The starting design was a helical minibinder of 85 residues, modelled against a helix-turn-helix transcriptional regulator from Bacillota.

Target sequence: MGKREHIYEIIAENIRKERRRLGITQAELAERADVSLDTIKSVENGRRAMSLDTYLNIVHALESSPRFDEPAAPRKTH

Starting binder sequence: SEAEKLEFIIDLFLKFLRRFLERHGGEDPEVARATREAIEEVEELRRAGEKADPKDAVELFEDYLREADIDEDDVIYALDQAHRD

Predicted complex (target, then binder):
């Protein structure tokens, strides 16, 4: 019954976590993903499906955004 | 940019397709064949460079999903899992 809605909620949570880790607002993500602010709000709400194209735009924007506090080395090793 | 976006999409689709082929390719020969063909077609988009755009990649992948009888919502979830790996 709610299996599809559960999947949308998981994806929405992942997107929200990535956005918050980057320190950007929903409006800023919308601008970077070239989608409307309402689209981002709907996606992060997690109650309905998003198109493949919308998903790709959002995650591309998340991956192409600089991570503010990313260290030069990925891990402390020595 | 459109070229940077295309490259990102190609990498993500290839990651999904290769994992899907490895995990499920032995279950249905027709799905395995369609998946290998999709990998080759997506790799050809990389060689097309600026003559292809992100829409071309999405259309190709959606055609593959129809041929393989894969639900788009299940694919988005699988792409999201692959992206995070």
């Amino acid at each position: 019954m709610g299996k599809r809605e559960h999947i949308y909620e998981i994806i929405a949570e992942n997107i929200r976590k990535e956005r918050r880790r980057l320190g950007i607002t929903q409006a800023e993500l919308a601008e970077r993903a070239d989608v409307s602010l309402d689209t981002i709000k709907s996606v992060e709400n997690g109650r309905r499906a998003m198109s493949l194209d919308t998903y790709l735009n959002i995650v591309h924007a998340l991956e192409s955004s600089p991570r503010f506090d990313e260290p030069a080395a990925p891990r402390k090793t020595h | 940019s459109e070229a940077e976006k295309l490259e990102f999409i190609i990498d993500l689709f290839l990651k999904f397709l290769r994992r899907f082929l490895e995990r499920h390719g032995g279950e249905d020969p027709e799905v395995a064949r369609a998946t290998r063909e999709a990998i080759e077609e997506v790799e050809e988009l990389r060689r097309a460079g600026e003559k292809a755009d992100p829409k071309d990649a999405v259309e190709l992948f959606e055609d593959y999903l129809r041929e393989a009888d894969i639900d788009e919502d299940d694919v988005i979830y699988a792409l999201d899992q692959a992206h995070r790996d």

The binder's fourth helix lay across two target helices, reaching Ile7, Tyr8, Ile10, Ile11, Asn14 and Glu18 on one and Leu52, Tyr55 and Glu63 on the other. Its first helix met the target between Leu56 and Glu63, and its third touched target Leu52. All structures and effects described here came from computation, not from experiment. Each variant was built on, and compared with, the best design so far, called the baseline.

## Variant 1: L65I/E72L

Binder Leu65, in helix 3, had no consistent target contact, while Glu72, in helix 4, rested against target Leu52 and hydrogen-bonded to its backbone. The modelled interface improved, and this variant became the baseline. Ile65 also stayed clear of the target and Leu72 only grazed Leu52, so the contacts did not explain the gain.

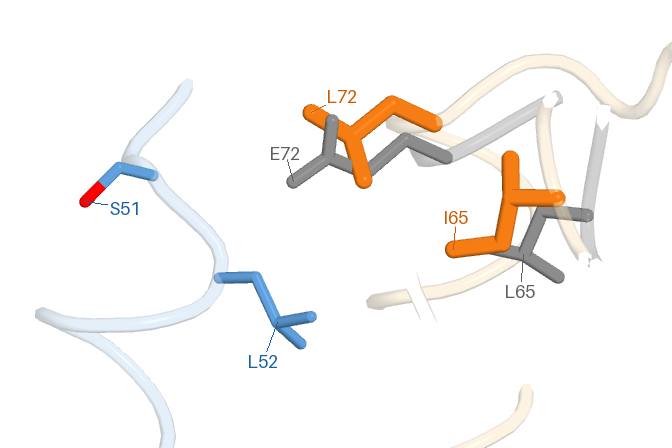
L65I/E72L near target Ser51 and Leu52, with old side chains in gray, new ones in orange and target residues in blue. Here and below, any dashes link polar atoms that lie close in one sampled model; a bond that most other predictions lack is treated as absent in the text.

## Variant 2: L72E

This replacement returned binder Leu72, which grazed target Leu52, to glutamate. Predicted affinity was essentially unchanged, and Leu72 was kept. Glu72 regained the backbone hydrogen bond, while binder Ile76 lost touch with target Met50. Since either residue served at 72, the earlier gain probably came from Ile65, perhaps through the binder's internal packing.

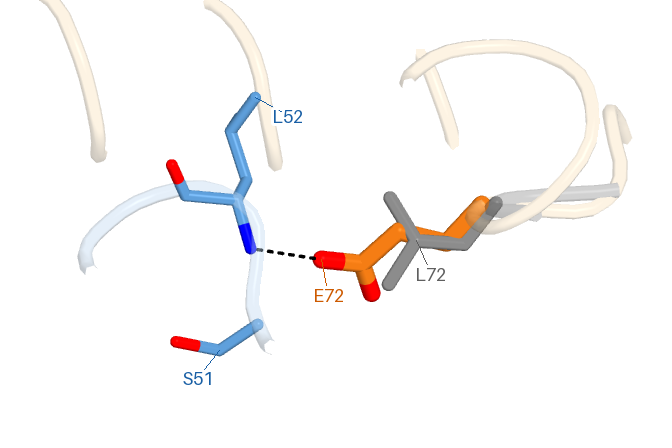
L72E beside target Ser51 and Leu52.

## Variant 3: K5L

In helix 1, binder Lys5 hydrogen-bonded to target Asn57 and lay against His60. Leucine here was expected to reduce affinity sharply. The variant could not be placed reliably on the target, plausibly because leucine lacks both lysine's reach and its hydrogen-bonding tip.

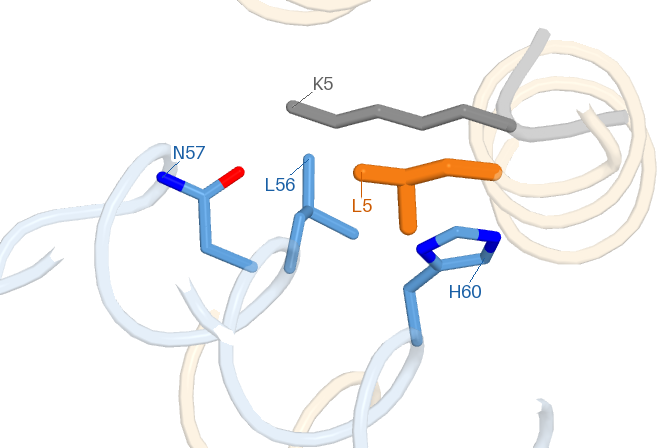
K5L overlaid on the baseline pose, with target Leu56, Asn57 and His60.

## Variant 4: E62S/D71L

Binder Glu62 only brushed target Leu52, whereas Asp71, in the loop before helix 4, formed a salt bridge with target Arg4. The modelled interface deteriorated severely, leaving no dependable binding arrangement. Loss of the charge pair was a likely cause, though the two replacements were not separated.

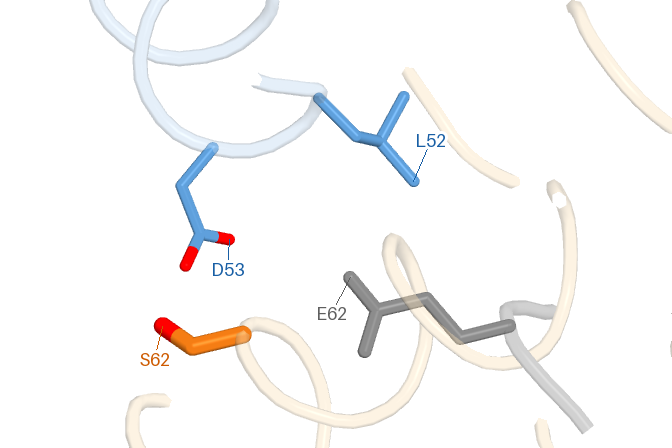
E62S overlaid on the baseline pose, near target Leu52 and Asp53.

## Variant 5: F8L/F13Y

Both rings belonged to binder helix 1: Phe8 covered target Val59, His60 and Glu63, and Phe13 met Leu56. Together, the replacements were expected to reduce affinity greatly, and the binder's position became uncertain. Leucine may have covered too little surface, or tyrosine's hydroxyl may have suited its nonpolar surroundings poorly.

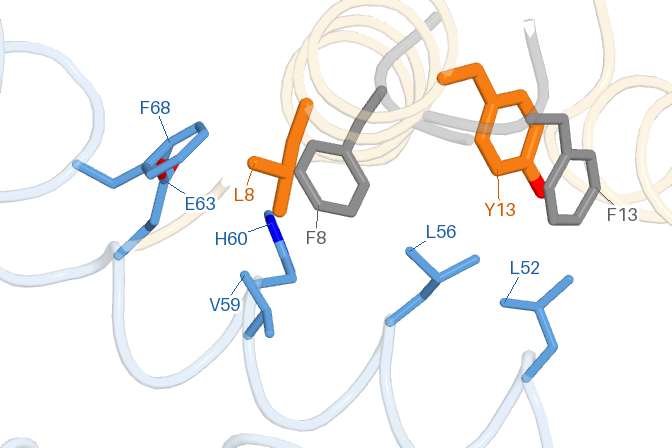
F8L/F13Y with target Leu52, Leu56, Val59, His60, Glu63 and Phe68.

## Variant 6: I76Y

Binder Ile76, in helix 4, nestled among target Met50, Leu52 and Tyr55. With tyrosine, the modelled interface deteriorated. The ring reached target Tyr8, Ile11 and Tyr55, and hydrogen-bonded to the backbone of Met50 and Leu52. However, binder Asp80 lost its side-chain hydrogen bond and packing with Tyr55, and binder Tyr77 left target Ile10. The bulkier residue apparently made its contacts at its neighbours' expense.

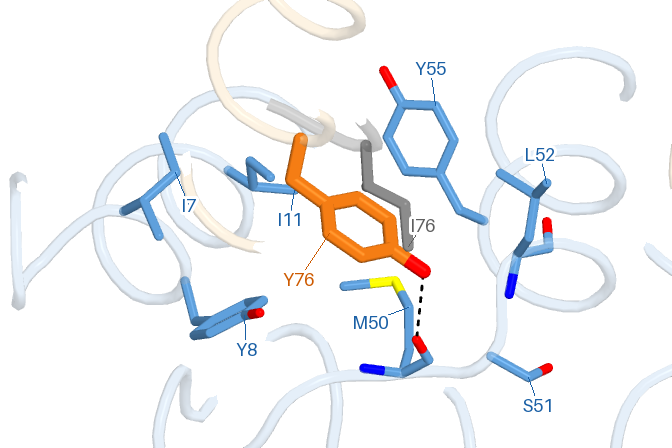
I76Y among target Ile7, Tyr8, Ile11, Met50, Ser51, Leu52 and Tyr55.

## Variant 7: D73E

Near the start of helix 4, binder Asp73 leaned on target Tyr8 and hydrogen-bonded to it. Lengthening this acid left predicted affinity about level, and Asp73 stayed. Glu73 still touched Tyr8 but traded the hydrogen bond for a salt bridge with target Arg4, seemingly an even exchange.

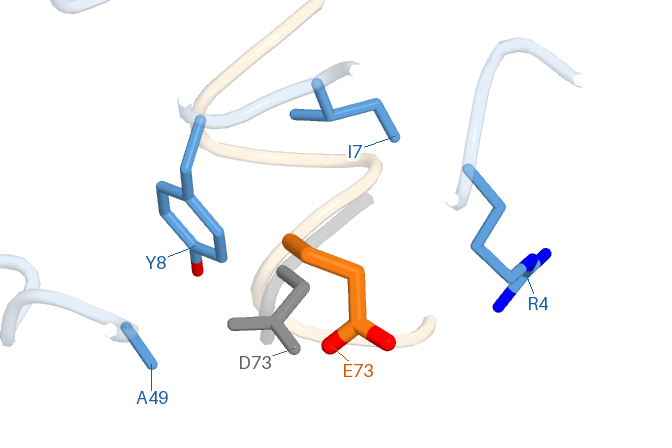
D73E with target Arg4, Ile7, Tyr8 and Ala49.

## Variant 8: D71R/Y77I

Binder Asp71 paired with target Arg4, and Tyr77, in helix 4, lay over target Ile7 and Ile10. A large drop in affinity was expected, and no trustworthy complex emerged. Arginine could have repelled Arg4, and isoleucine could have left the hydrophobic patch underfilled; their shares remained unknown.

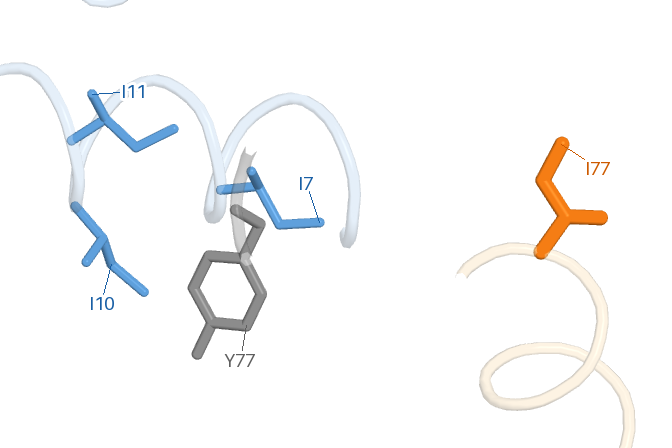
Y77I overlaid on the baseline pose, with target Ile7, Ile10 and Ile11.

## Variant 9: L12R/D80E

Binder Leu12, in helix 1, lightly touched target Tyr55 and Leu56. Asp80, in helix 4, sat against target Ile11 and Tyr55 and hydrogen-bonded to Asn14 and Tyr55. The pair was expected to reduce affinity. Arg12 formed a salt bridge with target Glu63 and Glu80 kept the hydrogen bonds, but binder Phe8 shifted from Glu63 toward Leu56, which binder Phe13 no longer touched. Either longer side chain might have disturbed the fit.

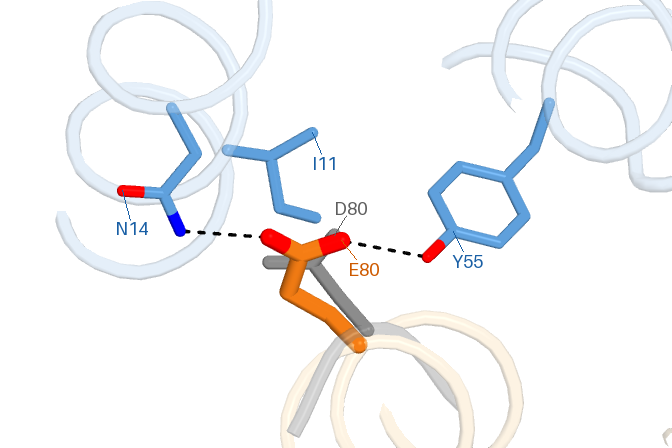
D80E with target Ile11, Asn14 and Tyr55.

## Variant 10: F13L

Binder Phe13 rested on target Leu56. The modelled interface held steady with leucine, and the baseline stood. Leu13 made no lasting target contact, suggesting that the ring's contact with Leu56 contributed little.

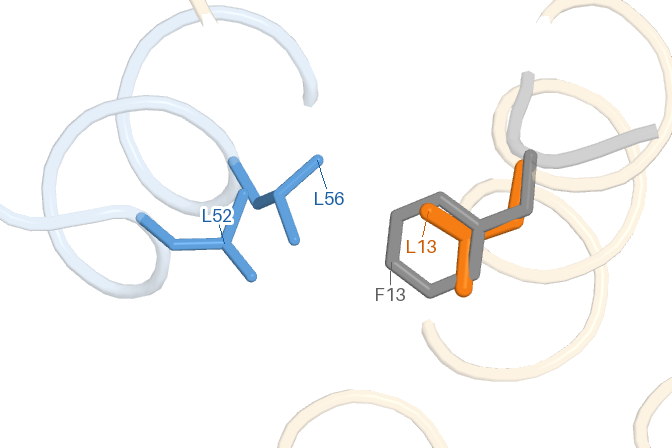
F13L near target Leu52 and Leu56.

## Variant 11: D80N

Binder Asp80 linked target Asn14 and Tyr55 through hydrogen bonds. Its neutral counterpart, asparagine, was expected to reduce affinity. Asn80 kept the contacts with Ile11 and Tyr55 but lost the bond to Asn14. A carboxylate, with two accepting oxygens, probably served the two donors better than an amide.

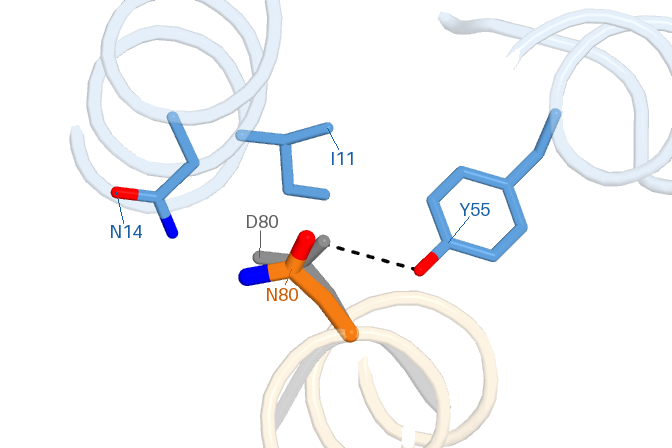
D80N with target Ile11, Asn14 and Tyr55.

## Variant 12: F8T/I9N

Binder Phe8 lay across target Val59, His60 and Glu63, while its neighbour Ile9 met Leu56. The modelled interface deteriorated drastically, and the binder could not be positioned with confidence. Two small polar residues presumably stripped hydrophobic surface from helix 1 and may also have weakened the helix itself.

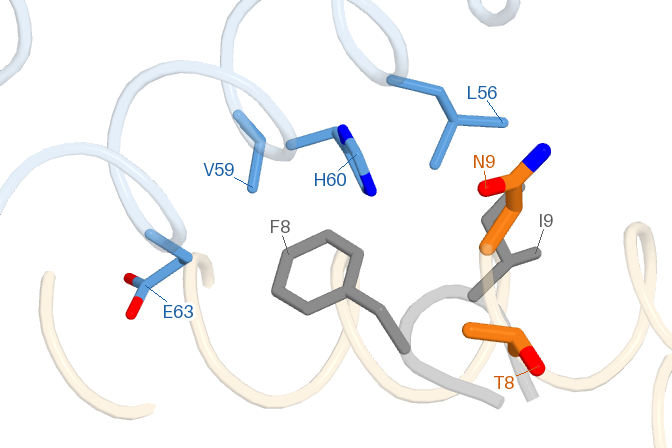
F8T/I9N with target Leu56, Val59, His60 and Glu63.

## Variant 13: I76Q/D80L

Binder Ile76 made nonpolar contacts with target Met50, Leu52 and Tyr55, and one turn along, Asp80 bonded to Asn14 and Tyr55. Reversing their polarities was expected to reduce affinity steeply. No reliable placement was found. Glutamine likely suited the hydrophobic site poorly and leucine could not supply side-chain hydrogen bonds, so either could have been responsible.

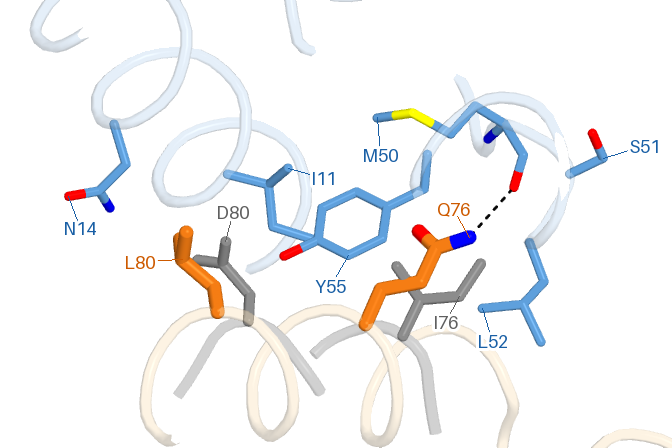
I76Q/D80L with target Ile11, Asn14, Met50, Ser51, Leu52 and Tyr55.

## Variant 14: E40R/L45I

Binder Glu40 and Leu45 lay in helix 2, away from the target. Predicted affinity hardly moved, and neither replacement was retained. The new residues also made no steady contact. Elsewhere, binder Glu62 settled against target Leu52 and binder Asp74 paired with target Lys3, without evident benefit.

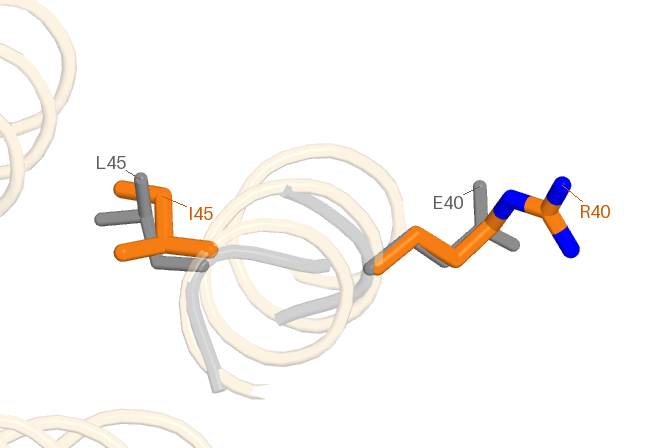
E40R/L45I, with no target residue close enough to be drawn.

## Variant 15: K55E/E62Q

In helix 3, binder Lys55 had no regular target partner, and Glu62 skimmed target Leu52. The modelled interface was much as before, so the baseline remained. Glu55 stayed out of contact, Gln62 still skimmed Leu52, and binder Asp74 again paired with target Lys3. Charge at these peripheral positions appeared to matter little.

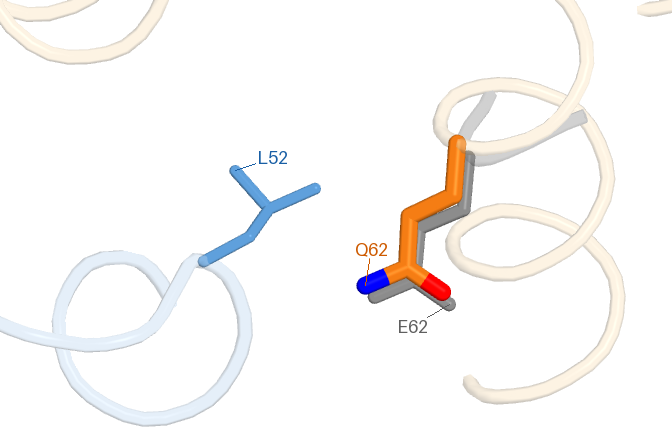
E62Q beside target Leu52.

## Variant 16: D71Y

Here binder Asp71, the salt-bridge partner of target Arg4, was replaced alone. The modelled interface deteriorated profoundly, with no credible arrangement of the complex. All three variants lacking this aspartate had fared similarly, suggesting that the charge pair, or aspartate's role in shaping the loop, was important.

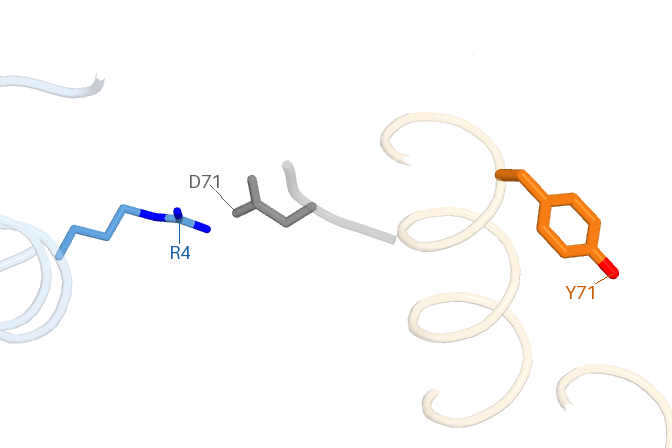
D71Y overlaid on the baseline pose, with target Arg4.

## Variant 17: D80T

Binder Asp80 touched target Ile11 and bonded to Asn14 and Tyr55. Threonine was expected to reduce affinity. Thr80 still bonded to Tyr55, but it lost Ile11 and touched Asn14 without a hydrogen bond. As with asparagine, serving only one of the two polar partners seemed insufficient.

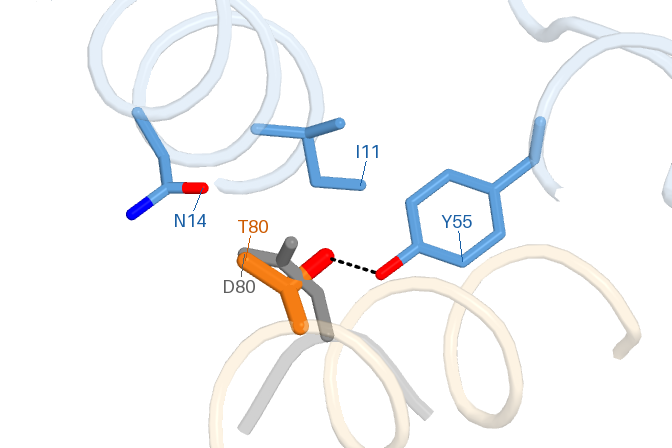
D80T with target Ile11, Asn14 and Tyr55.

## Variant 18: H83W

Near the end of helix 4, binder His83 contacted target Val59 and Glu63 and hydrogen-bonded to the latter. Tryptophan was expected to enhance affinity, and it entered the baseline. Trp83 preserved the hydrogen bond while spreading over target Glu18, Val59 and Leu62. Its larger ring probably buried more surface while still offering an NH donor.

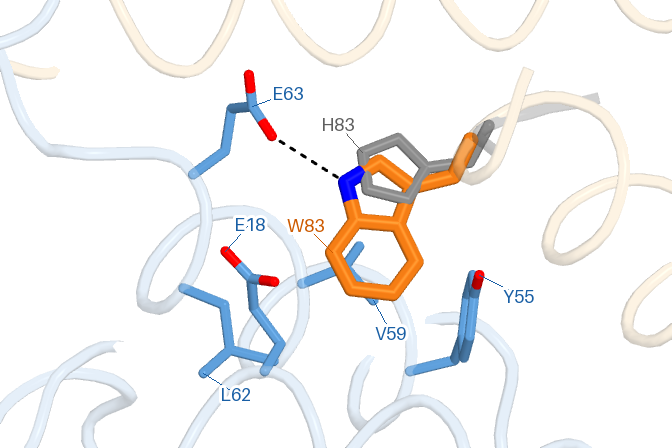
H83W with target Glu18, Tyr55, Val59, Leu62 and Glu63.

## Variant 19: V58T

Binder Val58, in helix 3, sat just within reach of target Leu52, Asp53 and Leu56. The modelled interface deteriorated with threonine, so valine stayed. Thr58 pressed against Leu52, while binder Asp73 lost its packing with target Arg4. Since the two side chains are similar in shape, the cost may have come from placing a hydroxyl beside leucines.

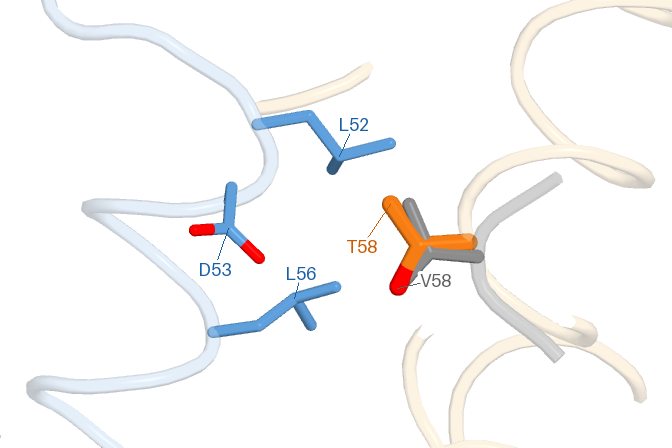
V58T near target Leu52, Asp53 and Leu56.

## The resulting design and the target's preferences

The best design was variant 18, carrying L65I/E72L/H83W. Its interface was modelled with confidence, and it was expected to enhance affinity greatly over the start.

Final binder sequence: SEAEKLEFIIDLFLKFLRRFLERHGGEDPEVARATREAIEEVEELRRAGEKADPKDAVELFEDYIREADIDLDDVIYALDQAWRD

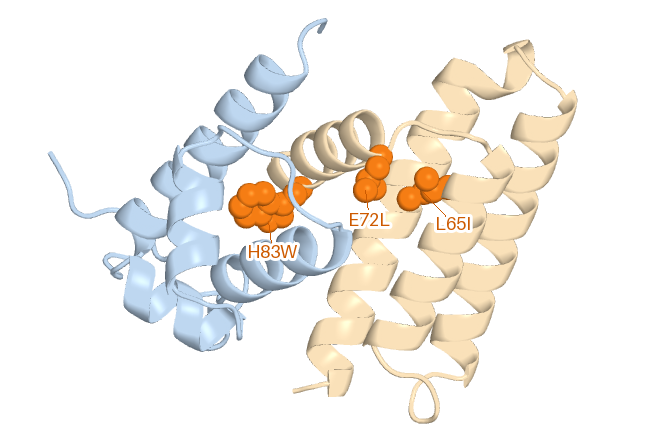
The whole final complex, with the target pale blue, the binder pale orange and the side chains of L65I/E72L/H83W as orange spheres.

The predictions favored a binder whose fourth helix matched alternating nonpolar and polar patches on the target. They preferred compact Ile76 against target Met50 and Tyr55, Asp80 bridging target Asn14 and Tyr55, and a large hydrogen-bonding ring at 83 for target Val59, Leu62 and Glu63. Outside that helix, they favored Asp71 opposite target Arg4, Lys5 reaching target Asn57, and nonpolar Val58 near target Leu52. Binder Phe8, Ile9 and Tyr77 also seemed worth keeping for their hydrophobic contacts, although they were changed only in pairs, and Ile65 appeared to help indirectly.

There was latitude for leucine at binder position 13, leucine or glutamate at 72, and either acid at 73. The predictions argued against removing the charge at 5, 71 or 80, making hydrophobic contact sites polar, and adding bulk at 76, where new contacts came with the loss of established ones.